# A minibinder against an SH3 domain-containing protein

The starting design was a 75-residue minibinder that lay across its target, an SH3 domain-containing protein, using its N-terminal loop, two strands and its second helix. All structures and binding outcomes described here were computed by a prediction model, and none was measured.

Target sequence: MNQYVVIKPHHSTYPDPITLKTGDKVIYGKEDTEYPNWIFCTSPSGKKGWVPKQILSQDKRPHFATVSEDYSAHELTVEAGETLTGLRQLNEWTFCRRDTGEEGWIPDSCIKKIT

Starting design: PPEGVKNYYSPKYFNADIAYIEDGEKKYADILLPLNATKEEYKELLKEYGLTDEDLDEFVDGIMEMIEQYKKAHQ

Co-folded model of the target and the binder:
């Protein structure tokens, strides 16, 4: 696991992020223009949110995808100087864990690897 | 993830963004569906999104299943 330091503050504005379980079917929507390979999906609960394309498996029905792993779109709110453990990097975002145990996404532009 | 949206419950509609192919081009639509329509009514609402009759039937079956899950999640 990699350690990162926050070099630019990030503030989450999402009070109710989409969450998904392995095997969930979602409606496959548009791809983001700023961050490629993030797909706007609608979950069975009706929540909408951005999902990494890598965890979406499409079959012959192009309007649907099956989720291949548990996922939360939750983002961390962090200030410069905080250290984070990086768990997974996808599509210019990194899923991190802070010392409290809270997990969430941070843009790669906001963090730097500690060497 | 990119900048998200506020999520809310609607007691009347299921809202989704769909991707589809029309004339070899990828396209997107924001669709708004009533919760208690018949299969034929859903087929009429969704027929314009680049599907053959067989594919439309299968798509509508999937949508109806998801709308049932939506209603259960908010009962």
């Amino acid at each position: 696991m990699n350690q990162y330091v926050v070099i630019k503050p990030h503030h989450s504005t999402y009070p109710d992020p989409i969450t998904l379980k392995t095997g969930d079917k979602v409606i496959y929507g548009k791809e983001d223009t700023e961050y490629p390979n993030w797909i706007f999906c609608t979950s069975p609960s009706g929540k909408k949110g951005w999902v990494p394309k890598q965890i979406l498996s499409q079959d012959k029905r192009p309007h649907f995808a099956t989720v291949s792993e548990d996922y939360s779109a939750h983002e961390l709110t962090v200030e410069a100087g905080e250290t984070l453990t990086g768990l997974r990097q996808l599509n210019e975002w990194t899923f991190c864990r802070r010392d409290t145990g809270e997990e969430g996404w941070i843009p790669d532009s906001c963090i730097k690897k500690i060497t | 993830p990119p900048e998200g949206v506020k999520n809310y419950y609607s007691p009347k509609y299921f809202n989704a963004d769909i991707a589809y192919i029309e004339d070899g081009e990828k396209k997107y639509a924001d669709i708004l569906l009533p919760l208690n329509a018949t299969k034929e009514e859903y087929k009429e609402l969704l027929k314009e999104y680049g599907l053959t009759d067989e594919d439309l039937d299968e798509f509508v079956d999937g949508i109806m299943e998801m709308i049932e899950q939506y209603k259960k999640a908010h009962q």

The binder's Pro1 and Pro2 sat among the target's aromatic residues Tyr35, Trp38, Trp50, Trp93 and Trp105. Its first strand ran past target Ile27, Gly29, Phe40 and Thr42, while its second helix covered target His63, Phe64 and the loop around Pro44. Each candidate carried one swap in the binder and was compared with the parent sequence, meaning the best design up to that point.

## The N-terminal loop and the helices

G4K, in the binder's N-terminal loop, decreased predicted affinity and was dropped. The glycine had only grazed target Tyr14 and Trp50, and the lysine merely brushed target Thr13. Next door, binder Glu3 came close to the like-charged target Asp32, and farther away binder Phe14 lost its contact with target Thr42. Binder Pro1 did pick up target Trp50, but the added side chain seemed to shift the loop for little return.

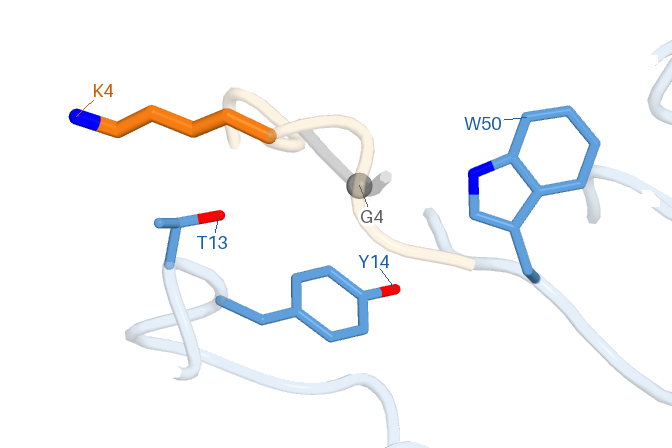
G4K is shown beside target Thr13, Tyr14 and Trp50, with the old side chain in gray, the new one in orange and target residues in blue. Here and below, any dashes link polar atoms that lie close in one sampled model; only those that persist from model to model count as bonds in the text.

E58Q, in the second helix, increased predicted affinity. Despite their opposite charges, the glutamate had hardly met target Arg61, whereas the glutamine lay against it. Binder Ile18 also traded target Ile27 for His63, and binder Ala19 lost its backbone hydrogen bond to target Tyr28. The neutral amide may have settled more easily along the arginine, though the changes in the strand could also have mattered. This candidate became the parent sequence.

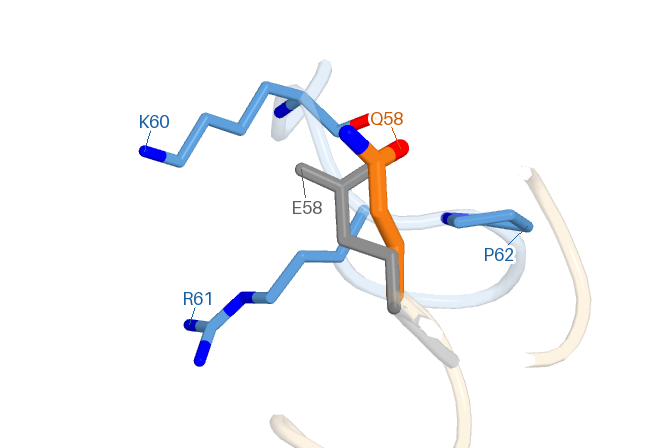
E58Q is shown with target Lys60, Arg61 and Pro62.

With Q58D at the same site, predicted affinity decreased. Aspartate, charged and one methylene shorter, kept only a marginal contact with target Arg61. Binder Ile18 also came away from target His63, and binder Phe59 from target Pro62. Reach and packing appeared to count for more here than an opposite charge, and Gln58 stayed.

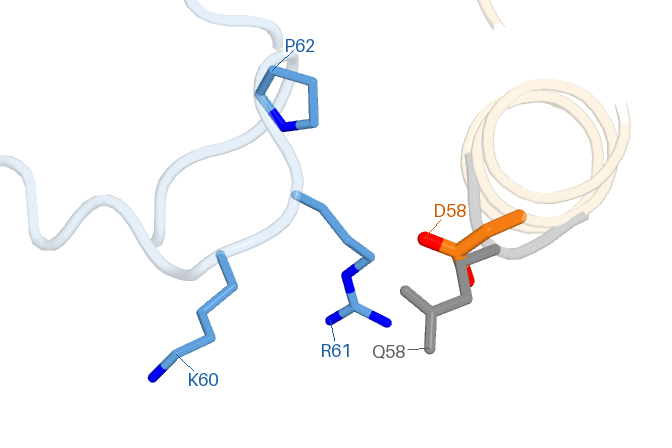
Q58D is shown with target Lys60, Arg61 and Pro62.

L45Q, in the first helix, left predicted affinity essentially unchanged. Neither leucine nor glutamine made a lasting contact with the target, which probably explained the indifference. Binder Asn7 lost a hydrogen bond to the backbone of target Asp16 at no evident cost. The parent sequence kept its leucine.

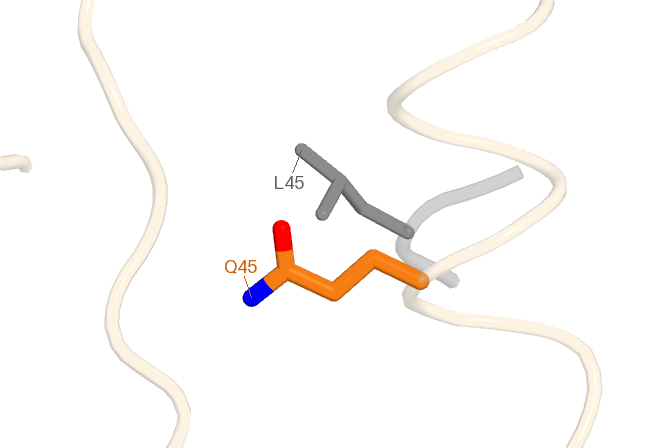
L45Q is shown with no target residue near enough to be drawn.

Predicted affinity also held steady with Q69L, toward the end of the second helix. Glutamine and leucine both rested on target Pro44, so the more hydrophobic side chain found no new partner. The swap was not carried forward.

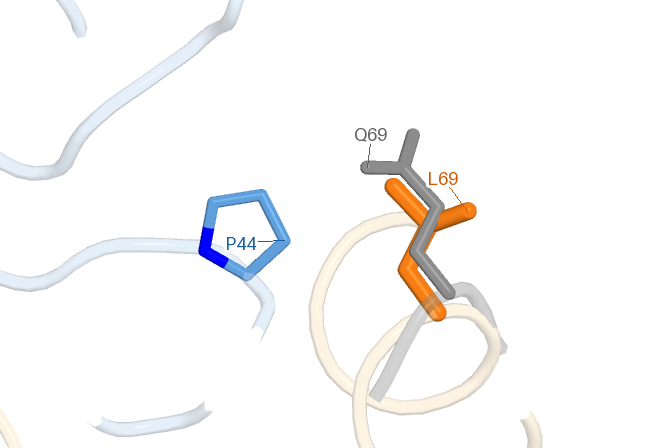
Q69L is shown beside target Pro44.

Back in the N-terminal loop, G4I brought a decrease in predicted affinity. In this parent sequence the backbone of Gly4 formed a hydrogen bond with target Tyr14; isoleucine lost that bond and only skimmed target Thr13 and Tyr14. Binder Pro2 left target Tyr35, binder Asn7 released target Asp16, and binder Phe59 left target Pro62, although binder Tyr9 gained target Gly46. With both lysine and isoleucine faring worse, the loop probably depended on glycine's small size or backbone freedom. Gly4 was retained.

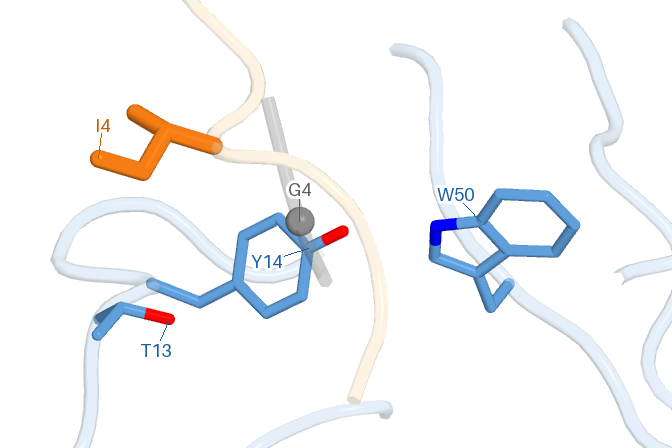
G4I is shown with target Thr13, Tyr14 and Trp50.

## The first strand

A19L, in the first strand, made no appreciable difference to predicted affinity. Like alanine, leucine touched target Gly29 and made a backbone hydrogen bond to target His63, and it added both packing and a backbone hydrogen bond with target Tyr28. Elsewhere, binder Lys6 met target Tyr14, while binder Glu3 approached target Glu75. Repulsion between those acids may have offset the gains. The alanine stayed.

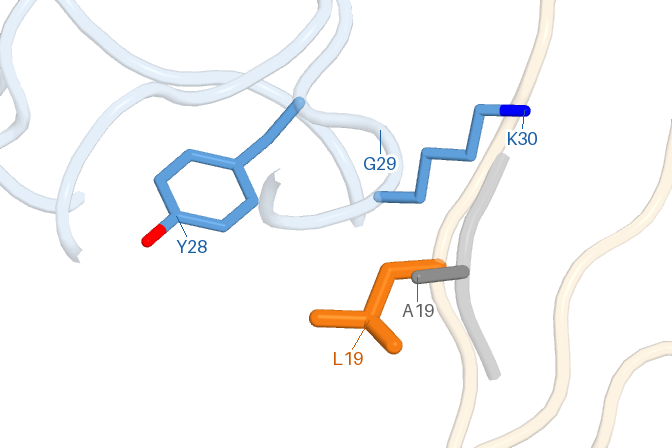
A19L is shown with target Tyr28, Gly29 and Lys30.

Predicted affinity increased with A16I, on the same strand. Alanine had contacted target Ile27 and Thr42, whereas isoleucine engaged Ile27 alone. Binder Tyr70 gained packing against target Pro44, but binder Phe14 lost target Ile27, binder Ala19 lost target Gly29, and the salt bridge from binder Asp30 to target Lys48 opened. The contacts alone therefore did not explain the increase. Plausibly, the β-branched side chain steadied the strand and offered target Ile27 a fuller hydrophobic surface. The new parent sequence carried both A16I and E58Q.

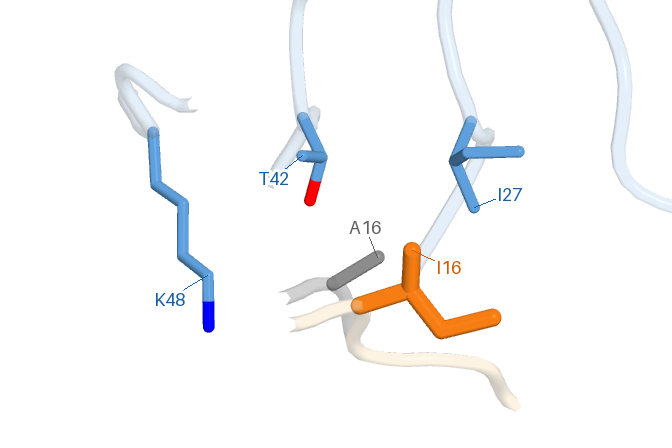
A16I is shown with target Ile27, Thr42 and Lys48.

## The second helix and second strand

Q69L, repeated in the second helix with binder Ile16 present, again left predicted affinity level. Either side chain lay against target Pro44, suggesting that the aliphatic part of glutamine already gave the proline ring enough cover. Gln69 remained.

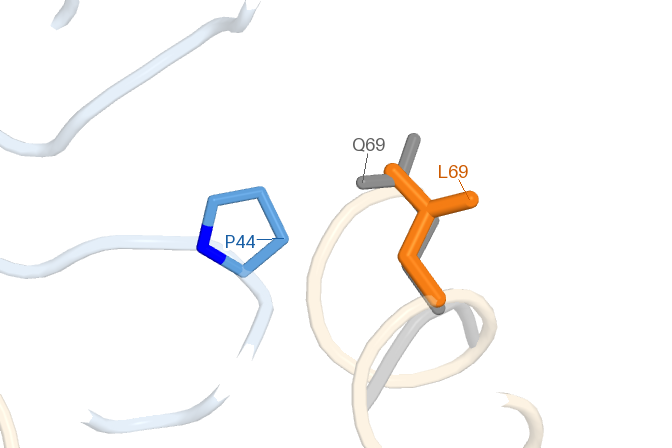
Q69L is shown next to target Pro44.

Q58D was also repeated on this parent sequence, and this time predicted affinity scarcely moved. Here Gln58 had only glancing contacts with target Lys60, Arg61 and Pro62. Aspartate made a backbone hydrogen bond to that arginine, and binder Asp30 regained its salt bridge with target Lys48. Because the glutamine's packing had already loosened, there was probably less to lose than before. The swap offered no advantage and was set aside.

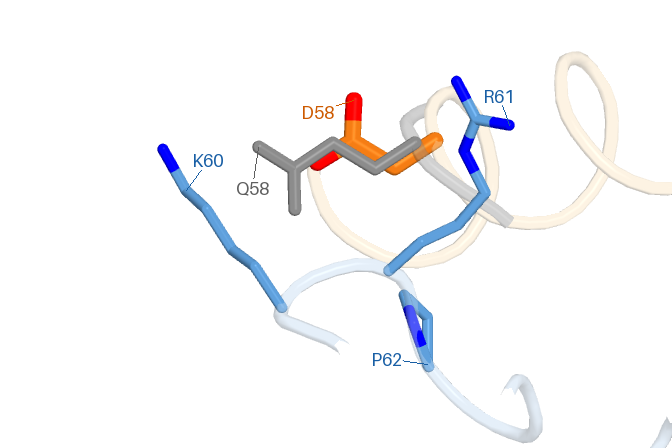
Q58D is shown near target Lys60, Arg61 and Pro62.

On the second strand, D30S gave about the same predicted affinity as the parent sequence. Aspartate and serine both sat at the fringe of target Lys48, and binder Asp17 gained packing against that lysine. The charge at binder position 30 thus looked dispensable, but removing it brought no benefit, and the aspartate was kept.

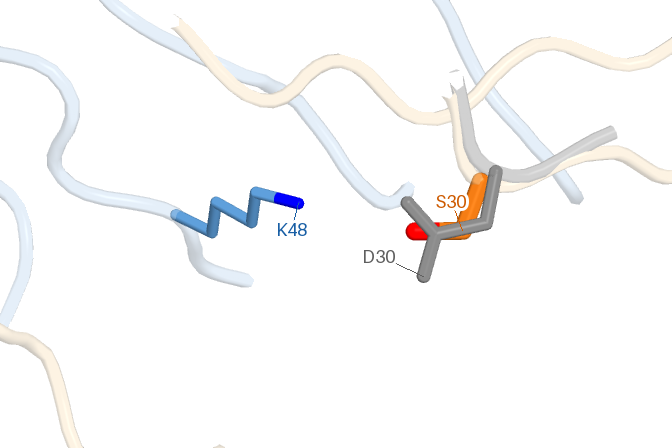
D30S is shown with target Lys48.

F59I, in the second helix, decreased predicted affinity. The phenylalanine had spanned target Pro62, His63 and Phe64, and isoleucine no longer reached the histidine. Binder Val5 also lost target Lys48, and binder Glu65 lost its salt bridge to target Arg61. A hydrogen bond from binder Gly4 to target Tyr14 and a salt bridge from binder Asp30 to target Lys48 did not make up the difference. The broad ring, which was retained, probably covered this patch better than a compact branched side chain could.

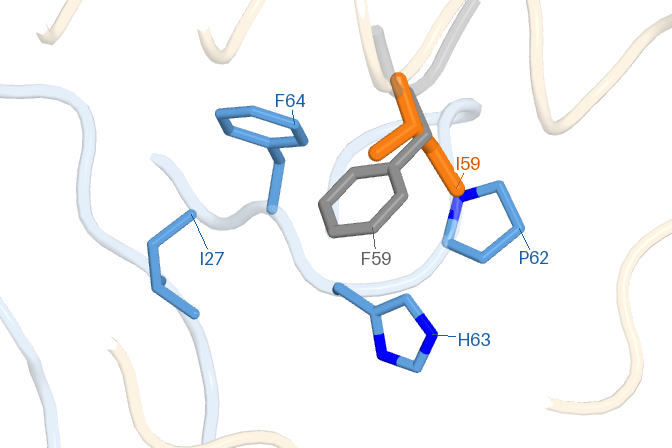
F59I is shown with target Ile27, Pro62, His63 and Phe64.

## The target's aromatic patch and polar rim

P2K, in the N-terminal loop, had little effect on predicted affinity. Proline had nestled against target Asp32, Tyr35, Trp38 and Trp50. Lysine kept the Trp50 contact and gave up the other rings, forming instead a salt bridge with target Asp32 and a backbone hydrogen bond to target Glu75. The polar gains apparently balanced the lost packing, and the proline stayed.

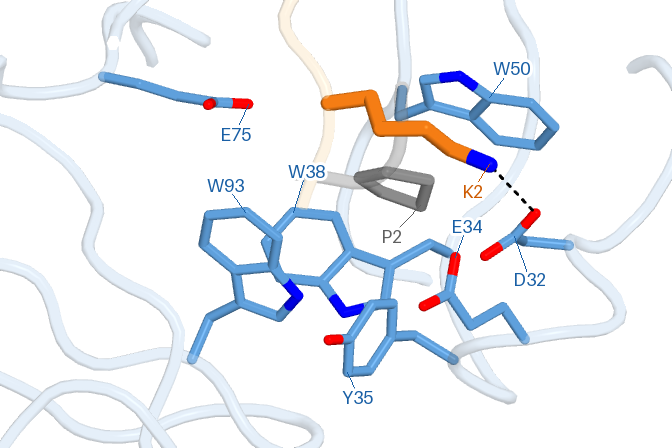
P2K is shown among target Asp32, Tyr35, Trp38, Trp50 and Glu75.

Farther along the loop, N7Q neither increased nor decreased predicted affinity noticeably. Both amides hydrogen-bonded to the backbone of target Asp16 and Lys48 and leaned on target Lys47. Glutamine added packing against target Asp16, and binder Asn15 gained a backbone hydrogen bond to target Lys48. The site seemed to accept an amide of either length, and the parent sequence kept Asn7.

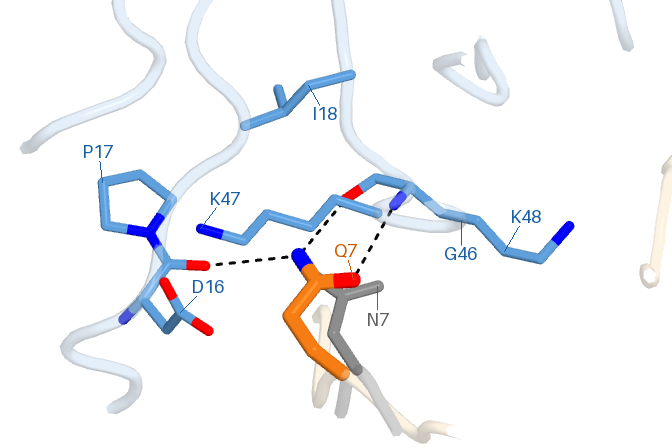
N7Q is shown with target Asp16, Lys47, Lys48 and their neighbors.

For A19E, in the first strand, predicted affinity was much the same. Alanine by now only grazed target Gly29, Lys30 and His63, and glutamate stayed just as loosely placed near the latter two, forming no salt bridge with the lysine. As with leucine earlier, the side chain here seemed to matter little, and the swap was not kept.

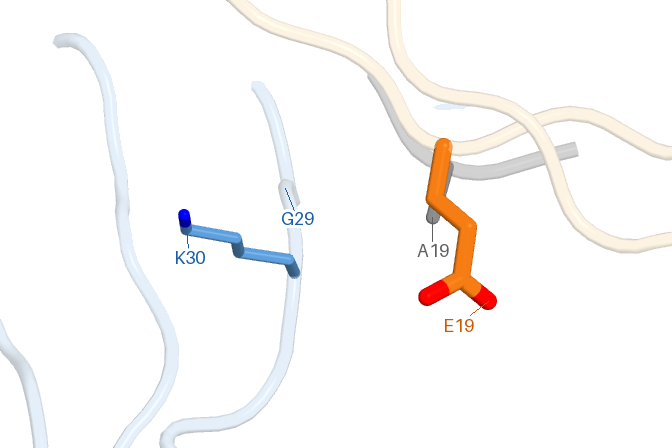
A19E is shown with target Gly29 and Lys30.

N15D, also in the first strand, left predicted affinity about where it was. Asparagine had lain against target Lys48 and hydrogen-bonded to it; aspartate kept the packing and formed a salt bridge, and binder Asp30 paired with the lysine too. The cost of desolvating these charges may have cancelled their attraction. Asn15 was retained.

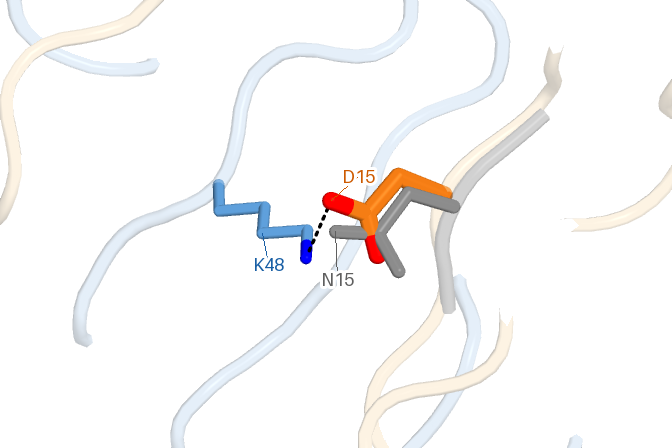
N15D is shown beside target Lys48.

## The whole interface

The best design overall carried A16I and E58Q. It ranked far above the starting design in predicted affinity, and its interface was modelled with confidence.

Final design: PPEGVKNYYSPKYFNIDIAYIEDGEKKYADILLPLNATKEEYKELLKEYGLTDEDLDQFVDGIMEMIEQYKKAHQ

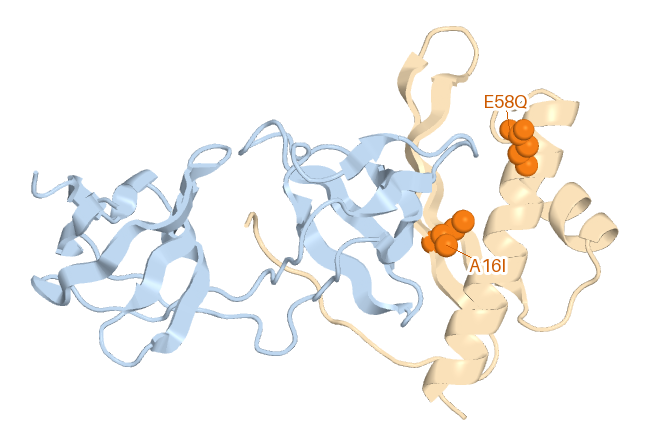
The final complex is shown with the target in pale blue, the binder in pale orange and the side chains changed by A16I and E58Q as orange spheres.

The predictions favored a binder with isoleucine at position 16 against target Ile27, an aromatic ring at 59 across target Pro62, His63 and Phe64, and glycine at 4 beside target Tyr14. At binder position 58, near target Arg61, they favored neutral glutamine, although its lead over aspartate disappeared once Ile16 was present. Binder Pro1 among the target's tryptophans, Asp17 at target Lys48, and Met66 and Tyr70 around target Pro44 also carried the modelled interface, but were never varied.

Other binder sites allowed a choice: proline or lysine at 2, either amide at 7, asparagine or aspartate at 15, and glutamine or leucine at 69. The swaps tried at 19, 30 and 45 changed little. The predictions argued against adding bulk at 4, replacing the ring at 59 with a smaller branched side chain, or placing an acid near the target's lysines and arginine on the strength of charge alone.